Mutating an antibody Fv against an anti-anti-sigma factor

The target is an anti-anti-sigma factor from Catenuloplanes: MKSEDGEGTIRLSISGDVDNDVAPALTDIIANAADQPGTGPIVVDLDRVSALTAAGIRALLEGRAAAERCDRPYRIVNVHDETAGHALRVSGLADIAEPVTVVHQRR

The starting Fv, with its heavy and light chains each numbered sequentially, is: VH: QVQLVQSGAEVKKPGSSVKVSCKASGYTFTDYDINWVRQAPGQGLEWMGRIYPKEDLIDYNGKFKGRVTITADKSTSTAYMELSSLRSEDTAVYYCARSELIQGDLDYWGQGTLVTVSS VL: DIVMTQTPLSLPVTPGEPASISCRSSKSLLRPYGRTKLYWYLQKPGQSPQLLIYQVSNRFSGVPDRFSGSGSGTDFTLKISRVEAEDVGVYYCAQDYNYTLTFGGGTKVEIK

The predicted pose of the binder on its target:
């Protein structure tokens, strides 16, 4: 059962290297998520990404276009500077990419 | 009136480098990719890489093993491709071509630059 | 890399007759949530290549309607309904499925 008040967020946890072999699948996963029922944001979580290549960045750009076509907000979170942060800062995604925060939720 | 104008033909010796320029006009240079494609005599087309000048996002064809360097100068709306450690099989016409960032269709092409590598 | 295989390699035609060129990819180019990144280019003798068809079937600006593209997955076709003398040259298919652009080997269309 879904609540529409602050629910409907779809979080996609990505792990490993995002290169040419994986990039089309990444775009398709984002597009499929955006096509699901709901109006909440699509959140792409890069916490476990080991490397992000130019192909991976282009896949994230295409994923943004897919979310926009479905009228859903799009966020990229938990970006580690040593693996993906530099690449995202030199791309068109820098303004929606959020680094790993040092202050986490209390347990 | 999109136009891509390339530098002139070059004759090079094996082991040297060549740098080909591609000056763009008639559109907002930083909003599109510039691709580099070569064609050896009597052969087909081979993609070398591309740059998105707004963010210096560069894709390389790995077949060139780091011999290709692609750059752009936003102040002059000019892209460059440099190929190092030239070999005789690098003799080709080198084209620049524009594409939309996501779509990848090469909609406008430069006139080509013949690079001849001879010993 | 995704290999693009074109047939035939050479296609002699009589003006006014139809022509058909096949392009097959080594991997499916199908994108369930996106457009198939399959393109057709024409290189006329002594000229730079020019875009004819993008995303399988869309004609680029100024391309006559005698050119049409079709296909899906691994099998794609360019058709010329009535070949004209200015249509001679080498036709290339190309793909950008995985952000590494590759071309087919080309099909030379010539008047017989």
């Amino acid at each position: 059962m879904k609540s529409e008040d602050g629910e409907g967020t779809i979080r996609l946890s990505i792990s490993g290297d995002v290169d040419n072999d994986v990039a089309p699948a990444l775009t398709d996963i984002i597009a499929n998520a955006a096509d699901q029922p709901g109006t909440g944001p699509i959140v792409v979580d890069l916490d476990r990404v080991s490397a992000l290549t130019a192909a991976g960045i282009r896949a994230l750009l295409e994923g943004r276009a897919a979310a926009e076509r479905c009228d859903r907000p799009y966020r990229i979170v938990n970006v580690h500077d040593e693996t993906a942060g530099h690449a995202l800062r030199v791309s068109g995604l820098a303004d929606i990419a959020e680094p790993v925060t040092v202050v986490h939720q209390r347990r | 009136q999109v136009q891509l104008v390339q530098s002139g033909a070059e004759v090079k010796k094996p082991g040297s480098s060549v740098k080909v320029s591609c000056k763009a006009s008639g559109y907002t240079f930083t909003d599109y990719d510039i691709n580099w494609v070569r064609q050896a005599p009597g052969q087909g087309l081979e993609w070398m890489g591309r740059i998105y000048p707004k963010e210096d996002l560069i894709d390389y064809n790995g077949k060139f093993k780091g011999r290709v360097t692609i750059t752009a100068d936003k102040s002059t709306s000019t892209a460059y491709m440099e190929l190092s450690s030239l070999r005789s099989e690098d003799t080709a016409v080198y084209y620049c071509a524009r594409s939309e960032l996501i779509q990848g269709d090469l909609d406008y092409w430069g006139q080509g630059t013949l690079v001849t590598v001879s010993s | 890399d995704i290999v693009m295989t074109q047939t035939p390699l050479s296609l002699p035609v009589t003006p006014g007759e139809p022509a058909s060129i096949s392009c097959r990819s080594s991997k499916s180019l199908l994108r369930p949530y996106g457009r198939t990144k399959l393109y057709w280019y024409l290189q006329k003798p002594g000229q730079s290549p020019q875009l004819l068809i993008y995303q399988v079937s869309n004609r680029f600006s100024g391309v006559p309607d005698r050119f049409s593209g079709s296909g899906s997955g691994t099998d794609f076709t360019l058709k010329i309904s009535r070949v004209e003398a200015e249509d001679v040259g080498v036709y290339y298919c190309a793909q950008d499925y995985n952000y590494t652009l590759t071309f087919g080997g080309g099909t030379k269309v010539e008047i017989k």

Every structure and change in binding described here is a prediction, not a measurement.

The first trial, heavy L57M + D59I, is predicted to weaken binding sharply. In the starting design, which remains the parent, heavy L57 rests against target A54, I57 and R58, and heavy D59 forms a salt bridge with that arginine. The variant has no reliable pose. Losing the charge pair is a plausible cause, though the methionine may contribute.

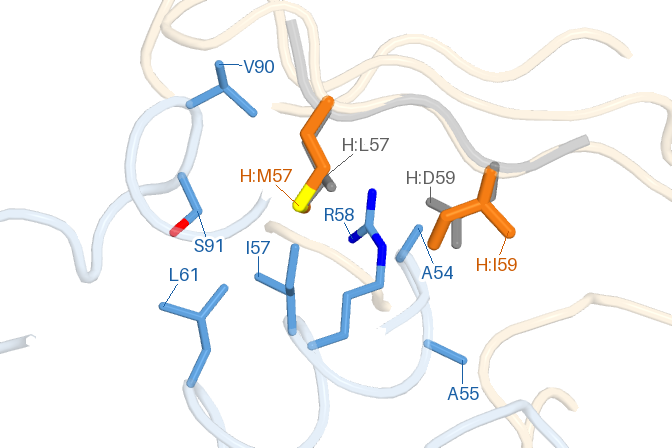
Heavy L57M + D59I overlaid on the parent's pose near target A54, I57 and R58, with old side chains gray, new ones orange and target residues blue. Throughout, dashed lines are the polar contacts of just the one model drawn; the text follows the consensus of the predictions, so the two can differ.

With heavy I102S + light N98Q, computed binding stays about level. The serine keeps the isoleucine's contact with target E62 and adds a hydrogen bond to target R58. The glutamine retains a backbone hydrogen bond to target N20 and trades packing on target P24 for a hydrogen bond to target D21. Losses elsewhere, including light R31's salt bridge to target E62, may offset these gains. Neither mutation is kept.

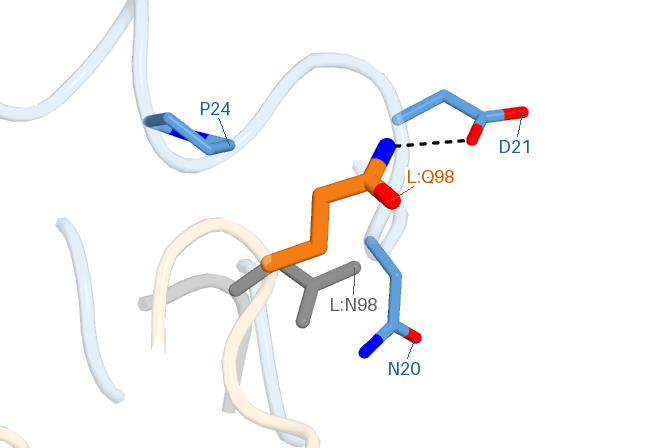
Light N98Q beside target N20, D21 and P24.

Heavy I102L + light Y99R sends computed binding far down. Light Y99 lies against target A23, A55, R58 and A59 and hydrogen bonds to target T27 and E62. The variant cannot be placed with confidence, but a flexible, positive arginine seems a poor substitute for a ring among alanines and beside another arginine. The leucine's share is unknown.

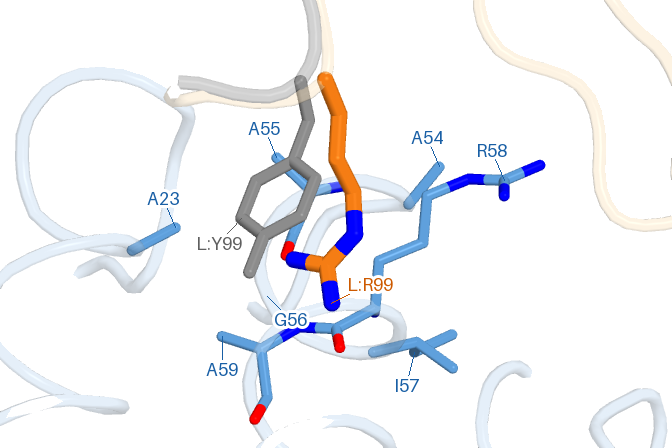
Light Y99R overlaid on the parent's pose, with target A23, A55, R58 and A59.

Heavy D33Y + light K37V is predicted to weaken binding. It removes the salt bridges from heavy D33 to target R58 and from light K37 to target E62. The tyrosine hydrogen bonds to target E62, the valine finds no lasting partner, and the pose shifts, taking heavy L57 off target A54 and I57. The new contacts apparently cannot make up for the matched charges.

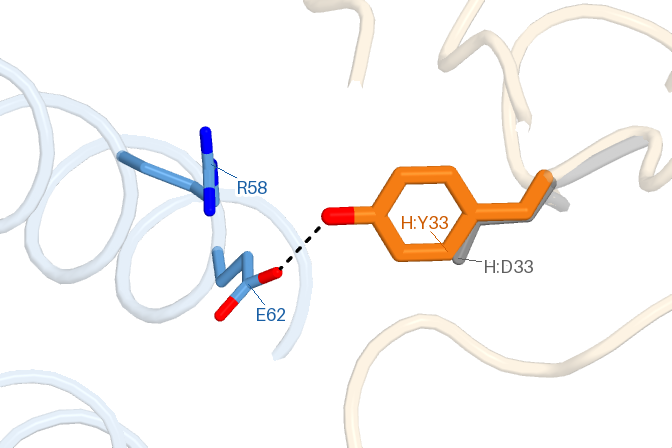
Heavy D33Y near target R58 and E62, with the parent overlaid on the new pose.

For light Y33N + Y97W, computed binding drops steeply. In the parent, light Y33 covers target A31, N32 and D35 and hydrogen bonds to the asparagine, while light Y97 leans on target P24. One replacement may be too short and the other too bulky, but there is no dependable pose to check.

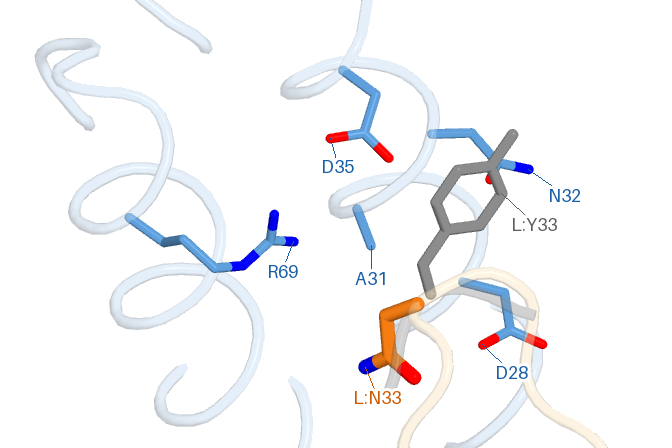
Light Y33N with target A31, N32 and D35.

Next, light R31S + Y99F is predicted to weaken binding. Serine cannot form light R31's salt bridges to target D28 and E62, and phenylalanine lacks the hydroxyl that lets tyrosine bond to target T27 and E62. The pose is uncertain, and either polar loss could be responsible.

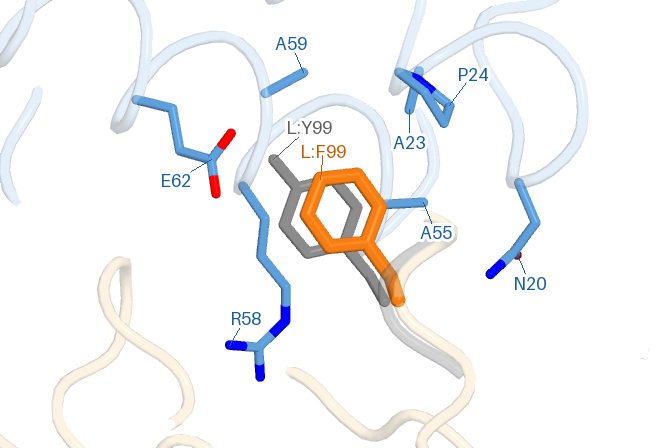
Light Y99F among target A23, A55, R58, A59 and E62.

Heavy L101W leaves computed binding essentially unchanged. Like the leucine, the tryptophan touches target L61, though the backbone hydrogen bond to target R58 is gone. The extra bulk finds no new partner, and the parent keeps its leucine.

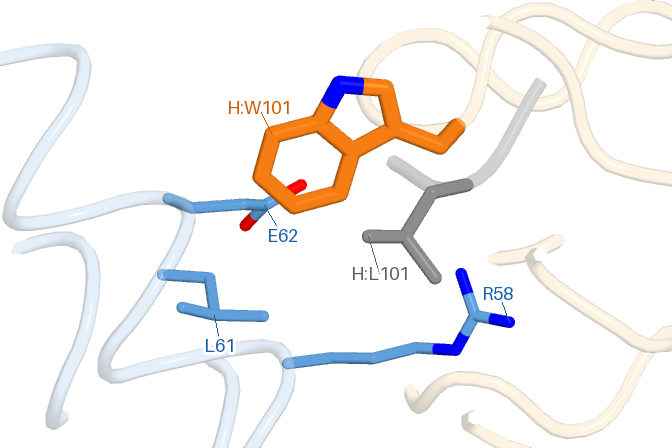
Heavy L101W beside target R58, L61 and E62.

Computed binding goes down with heavy L57Y + L101F. The tyrosine hydrogen bonds to the backbone of target A54 and extends to target L61. The phenylalanine spreads over target R58, L61, E62 and A65, without the leucine's backbone hydrogen bond. Meanwhile, light R31 loses its salt bridge to target E62, and light Y33 its hydrogen bond to target N32. Fitting both rings may come at the light chain's expense.

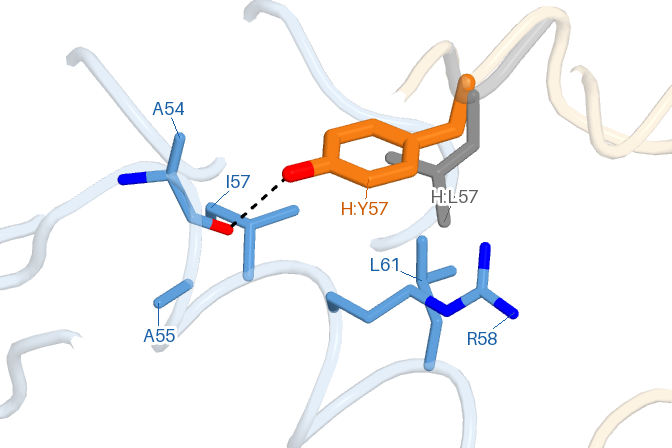
Heavy L57Y near target A54, I57, R58 and L61, with the parent overlaid on the new pose.

Heavy L101W + light N98H is predicted to weaken binding. The tryptophan again touches target L61, and since it is neutral alone, suspicion falls on the histidine or the combination. Yet the histidine preserves the asparagine's backbone hydrogen bond to target N20 and its contact with target P24, so the contacts do not explain the decline.

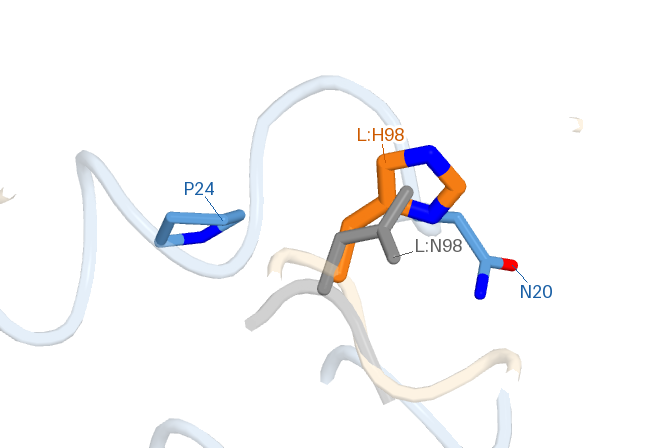
Light N98H with target N20 and P24.

Under heavy D33E + light Y97T, computed binding falls. The longer acid still pairs with target R58, but the threonine only grazes target P24, where the tyrosine sat, and light R31 also loses touch with that proline. Aromatic rings pack well against proline, so uncovering it may be the cost, although neither mutation is tested alone.

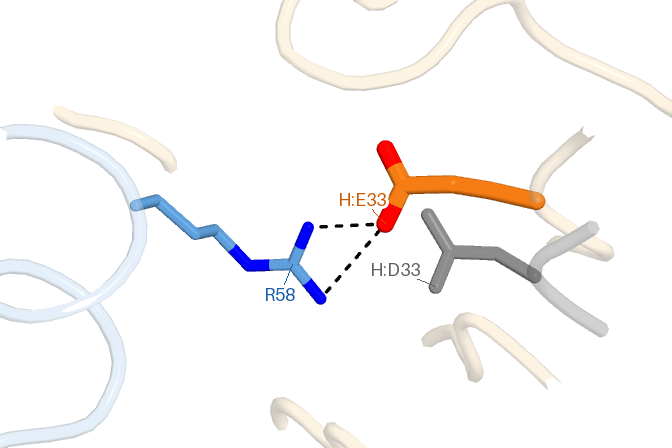
Heavy D33E beside target R58.

Heavy E55Y is predicted to strengthen binding greatly. The glutamate lay against target V90 and S91 with no salt bridge to reward its charge. The tyrosine instead meets target L61 and L93 and hydrogen bonds to target R64. A ring with a polar tip probably suits this patch of leucines edged by an arginine. This variant becomes the parent.

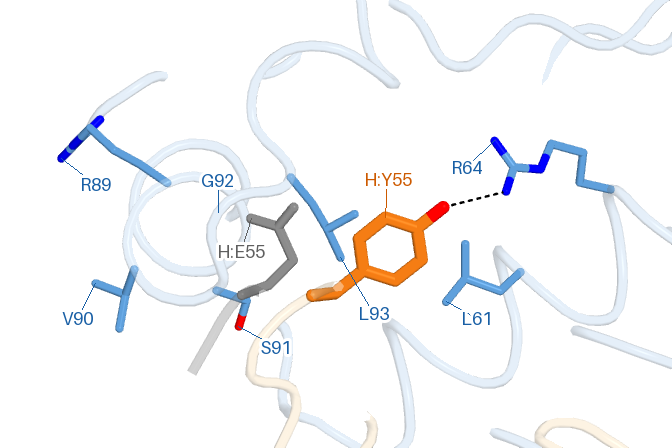
Heavy E55Y among target L61, R64, V90, S91 and L93.

On that background, light Y33H + Y99S takes computed binding far down. The histidine keeps the hydrogen bond to target N32 and touches target D28 in place of A31. The serine merely brushes target N20, A55 and R58, with the tyrosine's close packing and its bonds to target T27 and E62 gone. That vacated space looks like the larger problem.

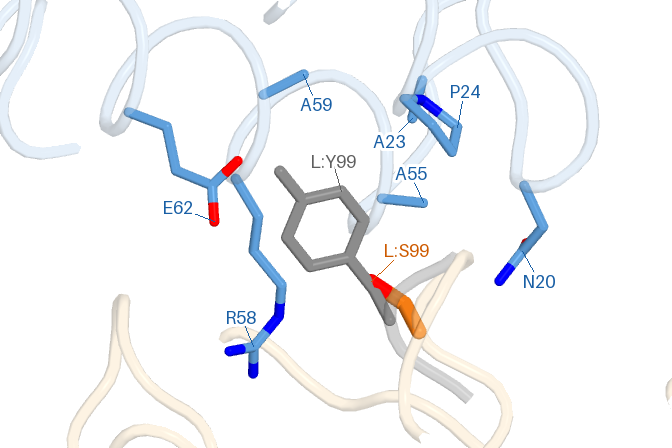
Light Y99S with target N20, A23, A55, R58 and E62.

Computed binding goes up with light G34L + T100M. Where glycine had no stable contact, leucine reaches target A31, and nearby light Y33 regains contact with target D35. Heavy I102 also picks up target A65. The methionine gives up the threonine's hydrogen bond to target N20, and light R31 loses its salt bridge to target D28. The added nonpolar packing plausibly outweighs these losses, though the mutations are not separated. Both pass into the parent.

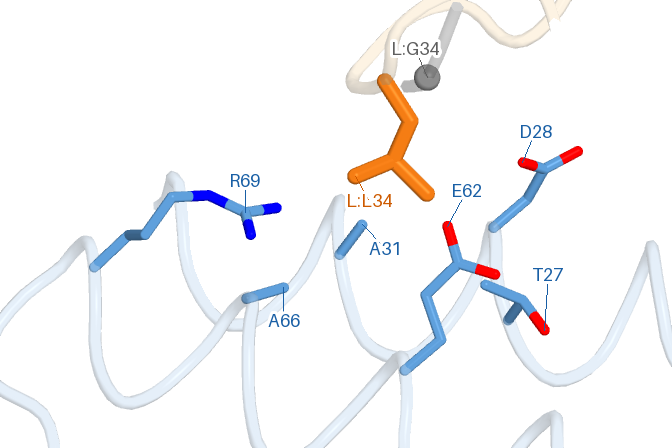
Light G34L near target T27, D28 and A31.

Heavy Y55R + light Y99R is predicted to weaken binding severely. Heavy Y55 sits by target L61 and R64, and light Y99 by target R58, so each mutation exchanges a well-seated ring for a positive charge near an arginine. No trustworthy pose emerges, leaving repulsion and lost packing as likely explanations.

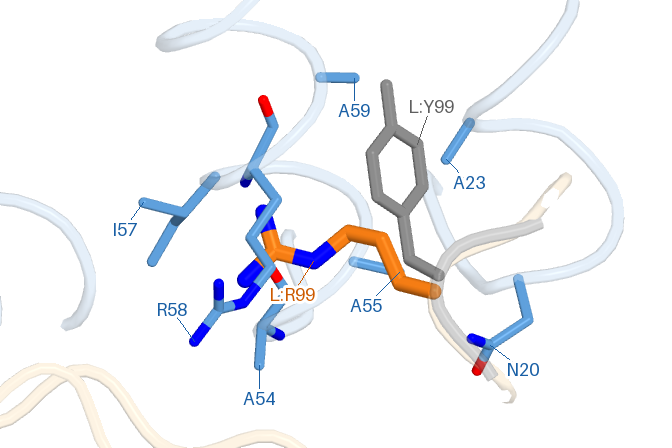
Light Y99R overlaid on the parent's pose, near target N20, A23, A55 and R58.

With heavy D59V + I102R, computed binding plunges. Valine cannot replace the aspartate's salt bridge to target R58, and arginine brings a positive charge where isoleucine touched target E62 and A65. The pose is unresolved, but the result echoes the earlier pair containing heavy D59I and suggests that this acid matters.

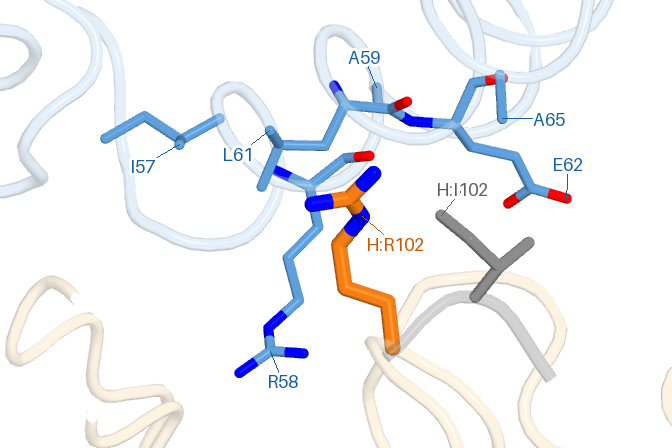
Heavy I102R overlaid on the parent's pose, with target R58, L61, E62 and A65.

Heavy I102H + light Y33R is predicted to strengthen binding. The arginine keeps the tyrosine's contacts with target A31, N32 and D35, hydrogen bond included, and adds a salt bridge to the aspartate. The histidine stays on target E62, leaves target A65 for R58 and L61, and hydrogen bonds to target R58. Elsewhere, heavy Y52 takes over target L61 from heavy Y55, which also loses its bond to target R64, while heavy D56 pairs backbone to backbone with target S91. Either new polar interaction, or this rearrangement, could explain the gain. Both mutations join the parent.

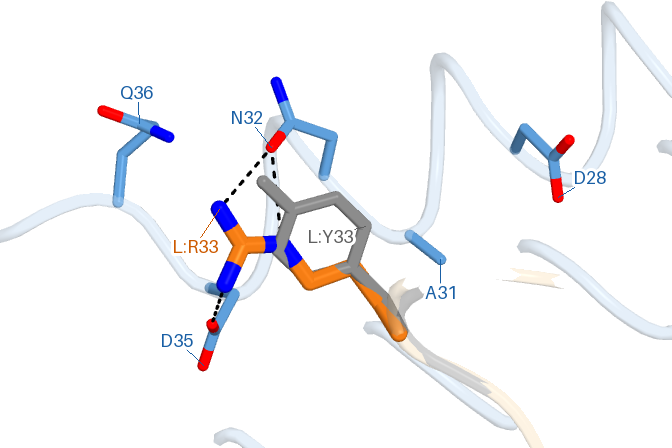
Light Y33R beside target A31, N32 and D35.

Heavy L57Q alone drives computed binding sharply down. In this parent, the leucine nestles among target A54, I57, R58, S91 and L93. The variant yields no convincing pose, but a polar amide would probably be poorly satisfied in such a largely nonpolar spot.

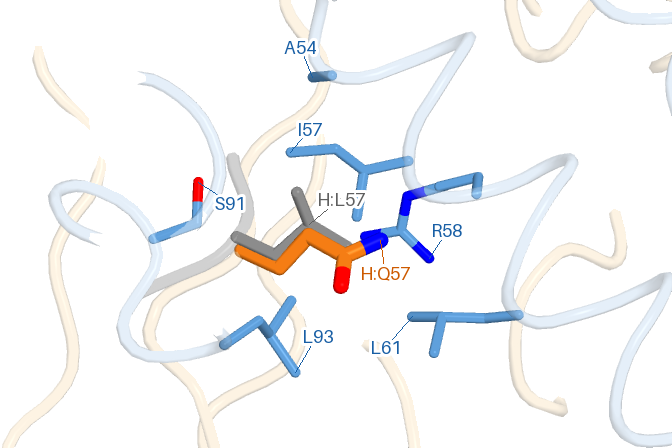
Heavy L57Q overlaid on the parent's pose, among target A54, I57, R58, S91 and L93.

Heavy Y52T + light Y99E is predicted to weaken binding by a wide margin. The threonine exchanges packing on target L61 for a hydrogen bond to target R58. The glutamate still touches target A55 and R58, but loses the tyrosine's hydrogen bonds and puts a negative charge close to target E62. That repulsion probably hurts, as may the loss of heavy D56 and L57 contacts around target S91.

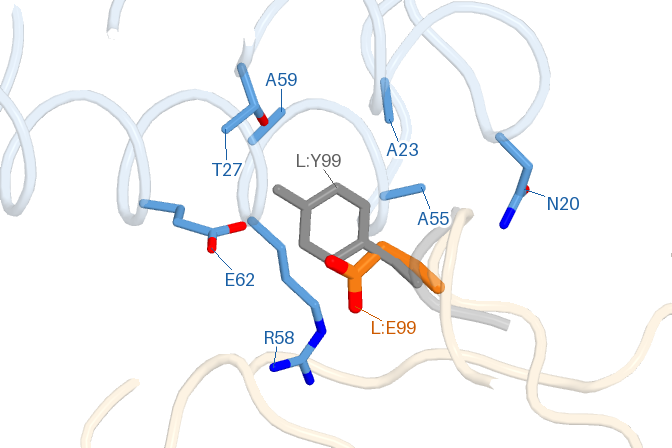
Light Y99E with target T27, A55, R58 and E62.

The best design carries heavy E55Y + I102H and light Y33R + G34L + T100M, and is predicted to bind far more strongly than the start: VH: QVQLVQSGAEVKKPGSSVKVSCKASGYTFTDYDINWVRQAPGQGLEWMGRIYPKYDLIDYNGKFKGRVTITADKSTSTAYMELSSLRSEDTAVYYCARSELHQGDLDYWGQGTLVTVSS VL: DIVMTQTPLSLPVTPGEPASISCRSSKSLLRPRLRTKLYWYLQKPGQSPQLLIYQVSNRFSGVPDRFSGSGSGTDFTLKISRVEAEDVGVYYCAQDYNYMLTFGGGTKVEIK

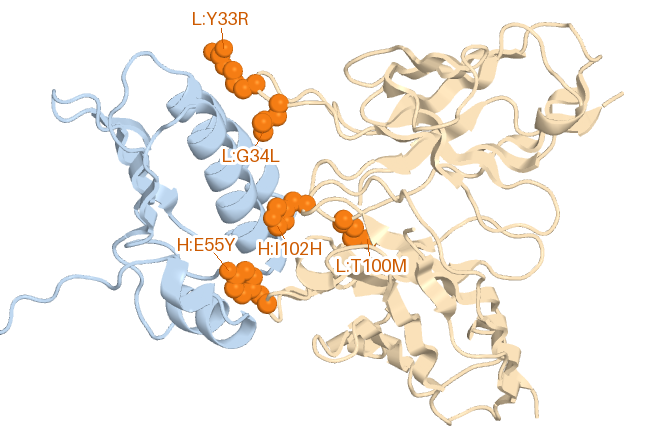
The whole final complex, with the target pale blue, the binder pale orange and side chains that differ from the start as orange spheres.

The predictions favor a binder that gives target R58 and E62 complementary partners: acids at heavy 33 and 59 for the arginine, and bases at light 31 and 37 for the glutamate. Tyrosine at light 99 touches both while covering the nearby alanines. Every trial replacing it lowers computed binding, though always alongside another mutation.

Around that center, they favor leucine at heavy 57 against target A54 and I57, and tyrosine over glutamate at heavy 55 near target L93, both supported by single mutations. Paired mutations more tentatively support histidine at heavy 102 beside target R58, arginine at light 33 facing target D35, leucine at light 34 on target A31, and keeping light Y97 and N98 by target P24. The changes to avoid are stripping the salt bridges to target R58, putting a polar amide at heavy 57, and shrinking or charging light 99. Extra bulk at heavy 101 brings no predicted benefit.